Side-chain fit between a nanobody and a bacterial globin

How does a binder cover hydrophobic side chains when charged ones lie right beside them? Our target, a bacterial globin, poses that problem at a mostly helical site, where leucines sit among acids, bases and amides. Burying a leucine is generally favorable, but a polar group stripped of its water needs a new partner.

Here is the target: MKYGELDGSFLAAGGESGIFSLVEDFYRQMETLPQAKLIRSMHPDDLTESIDKLARFLCAWLGGPKLYREKYGAISIPRAHQHLSISTTERDAWLLCMQKALLNTDYTDDFQQYLLRQLAVPANRCVNAA

And here is the starting nanobody: EVQLVESGGRLVRTGGSLRLSCAASGSTSRIVNMGWFRQAPGKEREVVALIMIFLDILWHADFVKGRFTISRDNAKNTVYLQMNSLKPEDTAVYYCAAEGRDGGAMYWGQGTQVTVSS

Backbone model:
């Protein structure tokens, strides 16, 4: 499967609506998992903007429309997080939340694994503390 | 269907060490996470450590960080919990757990008692 070519990954994720649903569940996991307590505390109480930003970013990341740039402008993932103390523990909690959300989708096992591996790359780039 | 068998729980002194083992059998190719939970009398079950198998990511709860280490032997489908610098508050039944691909179905071992004496 060539998930990264053209908009194949975007469509496999269920397009814009599928990606928003995934991100909403991702933040539900962050609110409930004890492993995510610290990274949840790095977010505002109201997650509406956090959901919108991540979902729009993922649309473009997966080969769909550049919804993040259209609304929020250009982004550097490491620079956007440089004011936070993000260790490998926080990266790993983030990836766990995403894995849990993916398990609740109807995505194929191969696509879930592909997404998780691809998202580990930007998650690693945000790590700035021991 | 996955079966989990824990072993290694026993009585140890404060400051002592103990290693727990959990062997997985059955449909082990469907397992995405494995880990250890514990439950002290009158308390809720709590996650102690976790391995995300696909990414080989290890997580440890803050209350055991630096003292407990989770590891996995891929060839044997076995996870371990190395427990050092044990304290009386570590006294609990320790459960091995596995999470499967099918909607995150959870499988639990029967538990192994760890008792840390003063």
């Amino acid at each position: 499967m060539k998930y990264g070519e053209l908009d194949g990954s975007f469509l496999a994720a269920g397009g814009e609506s599928g990606i928003f649903s995934l991100v909403e569940d991702f933040y539900r996991q962050m609110e409930t998992l004890p492993q995510a307590k610290l990274i949840r505390s790095m977010h505002p109480d109201d997650l509406t903007e956090s959901i919108d930003k991540l979902a729009r970013f993922l649309c473009a990341w997966l080969g769909g429309p550049k919804l993040y740039r259209e609304k929020y402008g250009a982004i550097s993932i490491p620079r956007a997080h440089q004011h936070l103390s993000i260790s490998t523990t926080e990266r790993d909690a983030w990836l766990l939340c995403m894995q849990k959300a993916l398990l609740n989708t109807d995505y194929t096992d191969d696509f879930q694994q592909y997404l998780l591996r691809q998202l580990a790359v930007p998650a690693n780039r945000c790590v700035n503390a021991a | 269907e996955v079966q989990l068998v824990e072993s290694g729980g026993r009585l140890v002194r404060t400051g002592g060490s103990l290693r727990l083992s959990c062997a997985a059998s059955g449909s082990t190719s469907r397992i995405v996470n494995m880990g250890w939970f514990r439950q002290a009398p009158g308390k809720e079950r709590e996650v102690v450590a976790l391995i995300m198998i696909f990414l080989d990511i290890l997580w440890h709860a803050d209350f055991v960080k630096g003292r407990f280490t989770i590891s996995r032997d891929n060839a044997k489908n076995t996870v371990y919990l190395q427990m050092n610098s044990l304290k009386p508050e570590d006294t609990a039944v320790y459960y091995c757990a596995a999470e499967g691909r099918d909607g995150g179905a959870m499988y639990w071992g029967q538990g192994t008692q760890v008792t840390v004496s003063s």

Residues are numbered sequentially along each chain, without an antibody numbering scheme. All structures and outcomes here are computed predictions, and nothing has been measured in a lab. Every substitution is in the binder, and we compare each mutant with the parent sequence, meaning the best design up to that point.

We begin with Val32Leu in CDR1 and Leu55Glu in CDR2. The valine rests against the target's Leu103, and the leucine against its Leu116. Together, the substitutions are expected to reduce affinity. No reliable binding pose emerges, so there are no new contacts to read. Placing a charge beside a target leucine may be costly, but either change could contribute.

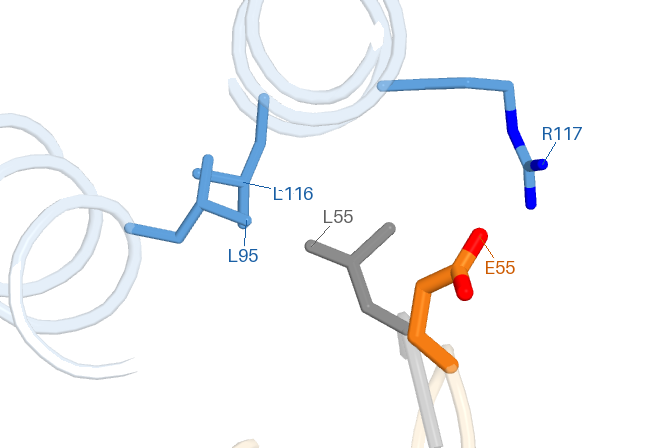
Leu55Glu, overlaid on the parent's pose near target Leu95, Leu116 and Arg117, with the old side chain gray, the new one orange and target residues blue. Dashes in these pictures mark polar contacts in a single prediction; the discussion ignores those that don't recur across predictions.

Next comes Phe54Leu in CDR2, where the ring lies against the target's Gln113 and Arg117. This mutant is expected to enhance affinity greatly, and it becomes the parent sequence. Leucine keeps both contacts and adds target Leu116, while the binder's Leu55 and Ile57 now reach target Leu95. Removing the rigid ring probably lets the loop settle against the helices.

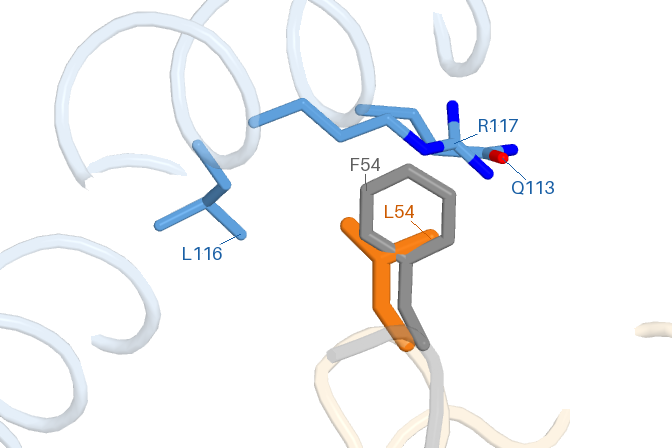
Phe54Leu beside target Gln113, Leu116 and Arg117.

Along the same loop, Ile57Phe replaces a side chain touching the target's Asp92 and Leu95. We expect it to reduce affinity, so isoleucine stays. Phenylalanine touches the same residues, and the contacts alone do not explain the loss.

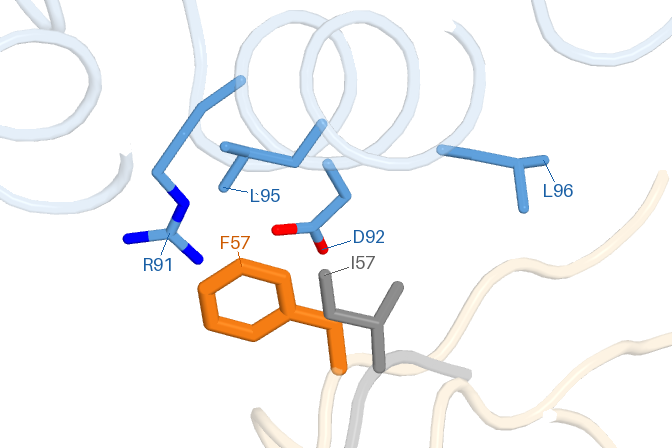
Ile57Phe beside target Arg91, Asp92, Leu95 and Leu96.

Asp56Gly removes a CDR2 side chain that has no lasting contact with the globin. Predicted affinity is essentially unchanged, and the parent sequence keeps its aspartate. Glycine finds no partner either, suggesting that this side chain matters little to the interface.

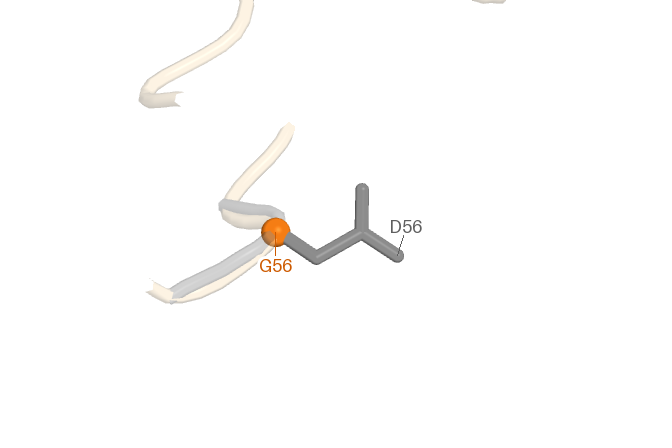
Asp56Gly, with no target residue near enough to be drawn.

Now we move to CDR3 for Gly103Arg. The glycine only grazes the target's Leu103 and Asn104. The substitution is expected to enhance affinity, and we carry it forward. Arginine forms a hydrogen bond to the backbone of target Asn104 and a salt bridge with target Asp106. Its length apparently brings a positive charge to partners that glycine cannot engage.

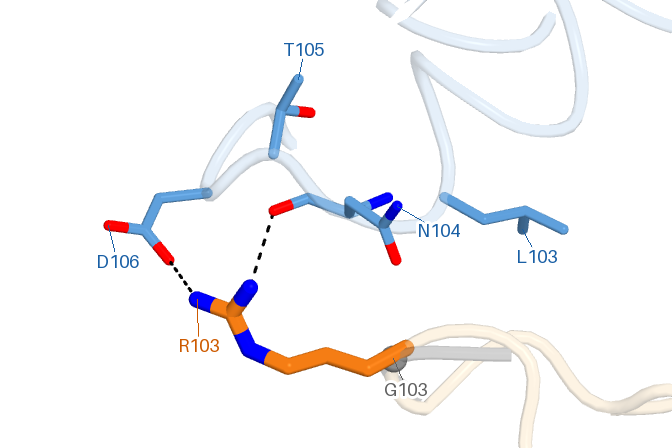
Gly103Arg beside target Leu103, Asn104, Thr105 and Asp106.

In CDR1, Asn33Tyr replaces an amide that hydrogen-bonds to the target's Gln99. The change is expected to reduce affinity sharply and is dropped. Tyrosine bonds to the backbone of target Leu96 and presses against that residue, Gln99, Lys100 and Leu103. Yet the hydrogen bond to Gln99 is gone, and the binder's Met52 and Glu99 lose their packing against target Leu95 and Lys100, respectively. The ring may gain its contacts at its neighbors' expense.

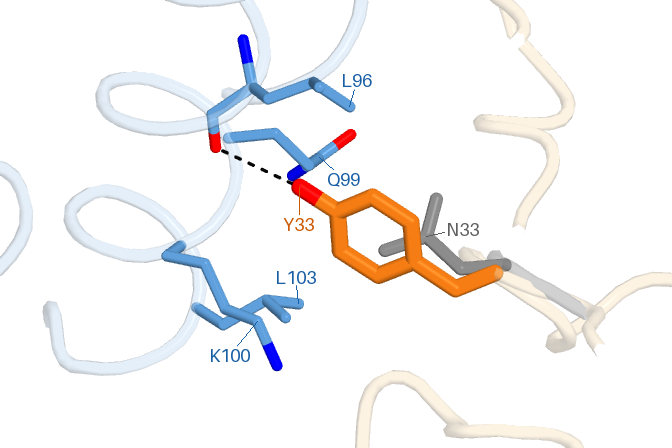
Asn33Tyr among target Leu96, Gln99, Lys100 and Leu103.

The next mutant pairs Leu54Ile with Ile57Tyr. The leucine touches target Gln113, Leu116 and Arg117, and the isoleucine touches target Asp92 and Leu95. This pair is expected to reduce affinity, so neither is kept. Both positions retain their partners and tyrosine adds target Arg91, although the binder's Glu99 loses its packing against target Lys100. An awkward ring at 57 would fit the phenylalanine result, but we cannot separate the substitutions.

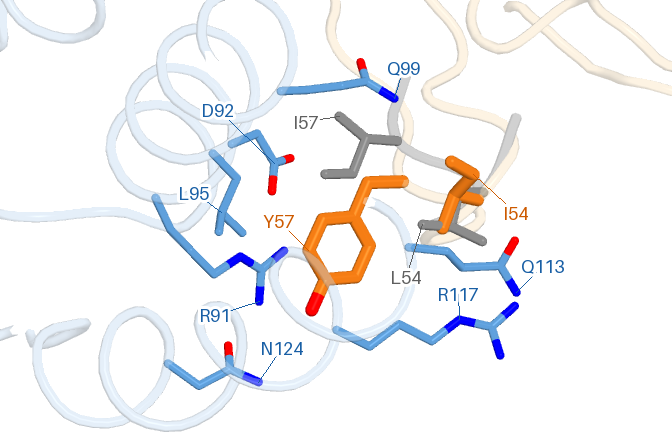
Leu54Ile and Ile57Tyr, with target residues including Arg91, Asp92, Leu95, Gln113 and Arg117.

What about Val32Leu alone, at the CDR1 contact with target Leu103? It is expected to reduce affinity, and valine remains. Leucine preserves that contact, but in CDR3, Glu99 leaves target Leu103, and Arg101 and Arg103 lose their salt bridges to target Asp109 and Asp106. One extra carbon seems enough to disturb the neighboring loop.

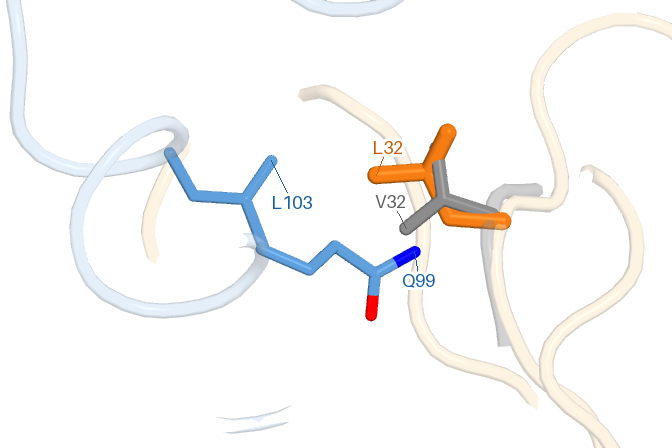
Val32Leu beside target Gln99 and Leu103.

Within CDR3, we have Arg101Trp with Gly104Ser. The arginine lies against target Asp109 and forms a salt bridge with it, while the glycine brushes target Leu103. We expect this mutant to reduce affinity substantially, and it is set aside. Its placement on the globin is uncertain. Losing the charge pair is a plausible cause, though the serine could also restrict the loop's backbone.

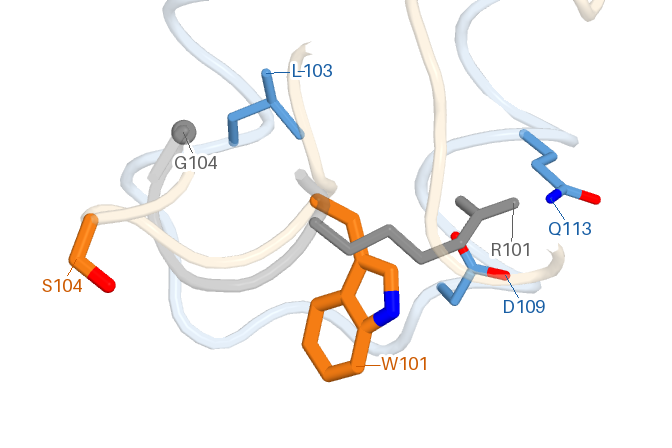
Arg101Trp and Gly104Ser, with target Leu103, Asp109 and Gln113.

Now consider Trp59Leu in CDR2 with Gly100Thr in CDR3. Tryptophan leans on Gln35 in a target loop, and glycine makes only glancing contact with target Leu103. The combination is expected to enhance affinity, and both substitutions enter the parent sequence. Leu59 meets target Asp92 and Leu96, the binder's Leu55 regains target Leu116, and Thr100 still only skims Leu103. Better packing along the helix is a likely explanation, although threonine may help by shaping CDR3.

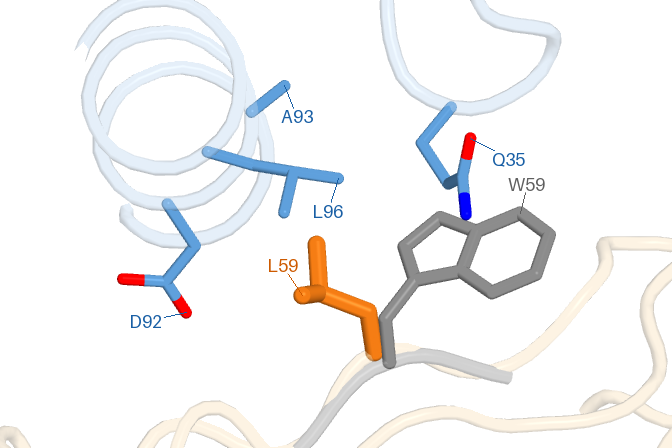
Trp59Leu, with target Gln35, Asp92, Ala93 and Leu96.

Leu59Trp with Arg103Gly then replaces the leucine on target Asp92 and Leu96 and the arginine bonded to target Asn104 and Asp106. These reversions are expected to reduce affinity and are not kept. Tryptophan returns to target Gln35, and glycine lacks the arginine's polar bonds. Since losing that arginine could explain the drop by itself, the separate contribution of Leu59 remains unknown.

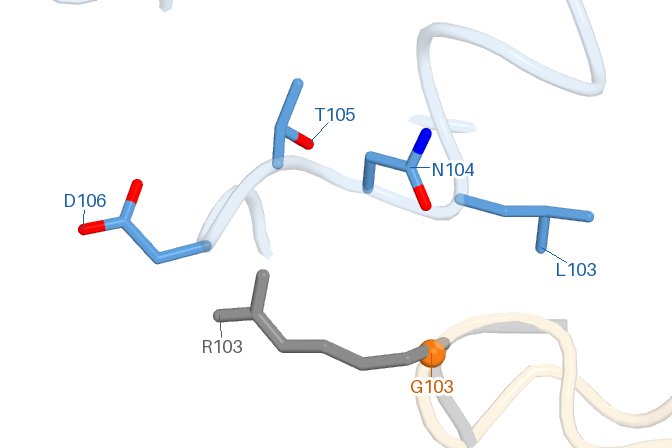
Arg103Gly beside target Leu103, Asn104, Thr105 and Asp106.

Back in CDR2, Met52Gln comes with Ile57Asn. Methionine sits against target Leu95, Leu96 and Gln99, and isoleucine against target Asp92 and Leu95. Affinity is expected to stay about level, so the parent sequence stands. Gln52 hydrogen-bonds to target Gln99 and the backbone of Leu95, and Asn57 to target Asp92. These bonds, with new contacts from the binder's Leu55 to target Leu95 and Ala120, may offset the lost hydrophobic packing.

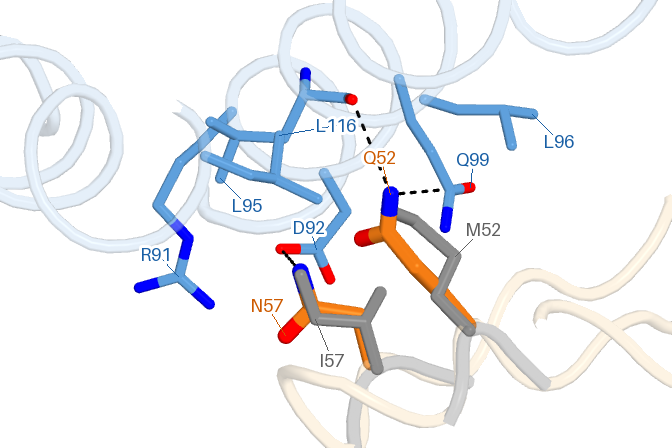
Met52Gln and Ile57Asn, with target residues including Asp92, Leu95, Leu96 and Gln99.

Leu54Arg changes the side chain that meets target Gln113, Leu116 and Arg117. We expect little change in affinity, and leucine is retained. Arginine keeps Gln113 and forms a salt bridge with target Asp109, while the binder's Ile57 loses target Leu95. This looks like an even exchange of packing for charge pairing.

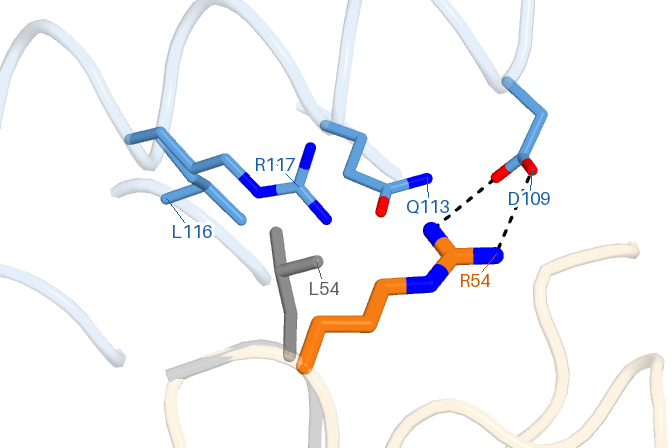
Leu54Arg beside target Asp109, Gln113, Leu116 and Arg117.

Another mutant combines Asn33Thr, at the hydrogen bond to target Gln99, with Ile57Arg, at the contact with target Asp92 and Leu95. It is expected to reduce affinity and goes no further. Threonine maintains the hydrogen bond. Arginine forms a salt bridge with Asp92, but gives up Leu95 and approaches the target's positive Arg91, and the binder's Leu50 loses target Leu96. Repulsion and lost packing may outweigh the bridge, though threonine could share the blame.

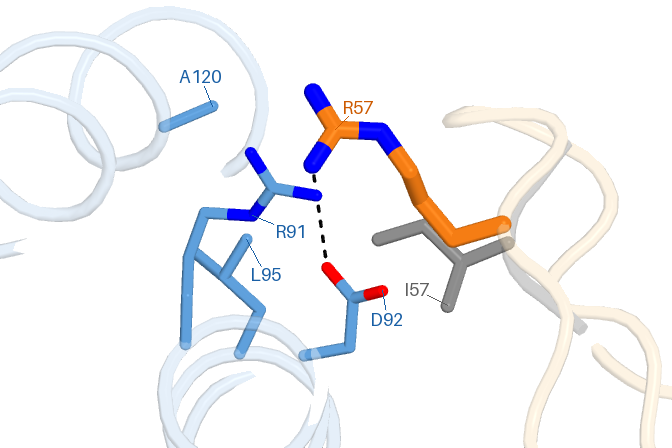
Ile57Arg near target Arg91, Asp92, Leu95 and Ala120.

Met52Tyr replaces the methionine lying across target Leu95, Leu96 and Gln99. This substitution is expected to reduce affinity severely, so methionine stays. No dependable pose is predicted. Because glutamine is tolerated here, at least alongside Asn57, the site may accept a slender, flexible chain but lack room for a ring.

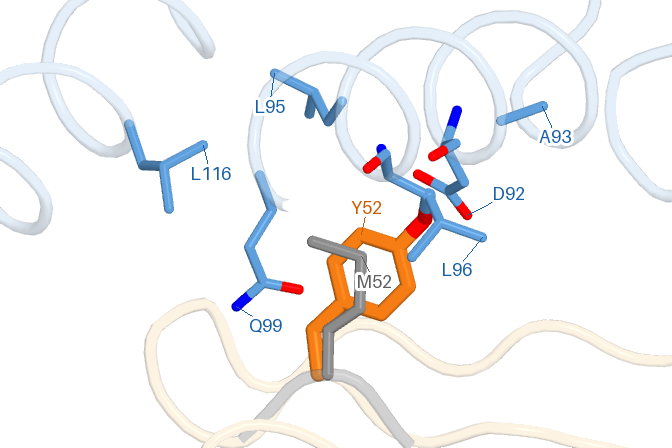
Met52Tyr, with target residues including Leu95, Leu96 and Gln99.

The best design overall carries Phe54Leu, Trp59Leu, Gly100Thr and Gly103Arg, which together are expected to enhance affinity greatly over the start.

Its sequence is: EVQLVESGGRLVRTGGSLRLSCAASGSTSRIVNMGWFRQAPGKEREVVALIMILLDILLHADFVKGRFTISRDNAKNTVYLQMNSLKPEDTAVYYCAAETRDRGAMYWGQGTQVTVSS

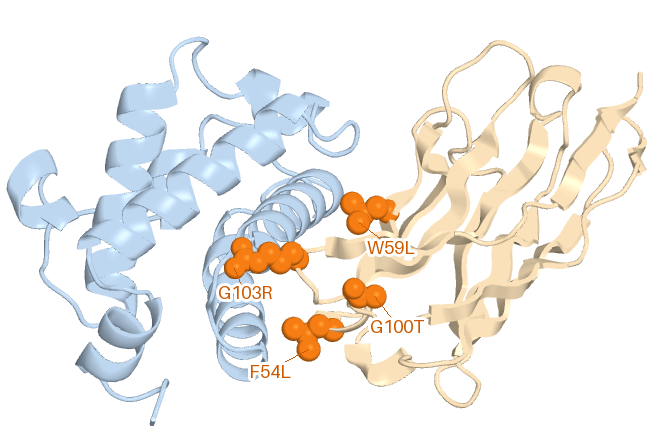
The whole final complex, with the target pale blue, the binder pale orange and side chains that differ from the start as orange spheres.

So what does this globin want from a binder? The predictions favor a CDR2 of nonaromatic, hydrophobic side chains, with Leu50, Met52, Leu54, Leu55, Ile57 and Leu59 covering the target's Leu95, Leu96 and Leu116. Leu59 is supported only together with Thr100. Polar residues can be tolerated where they find partners, as with Arg54 or the Gln52 and Asn57 pair.

In CDR1, the predictions favor compact residues, with Val32 against target Leu103 and Asn33 bonded to target Gln99. Around that core they favor complementary charges: the binder's Arg30 and Arg101 for target Asp109, its Glu99 for target Lys100, and its Arg103 for target Asp106.

They argue against aromatic rings at binder positions 33, 52, 54 and 57, and against extra bulk at 32. Less firmly, because the evidence comes from paired substitutions, they also disfavor glutamate at 55, arginine at 57 and giving up the arginine at 101.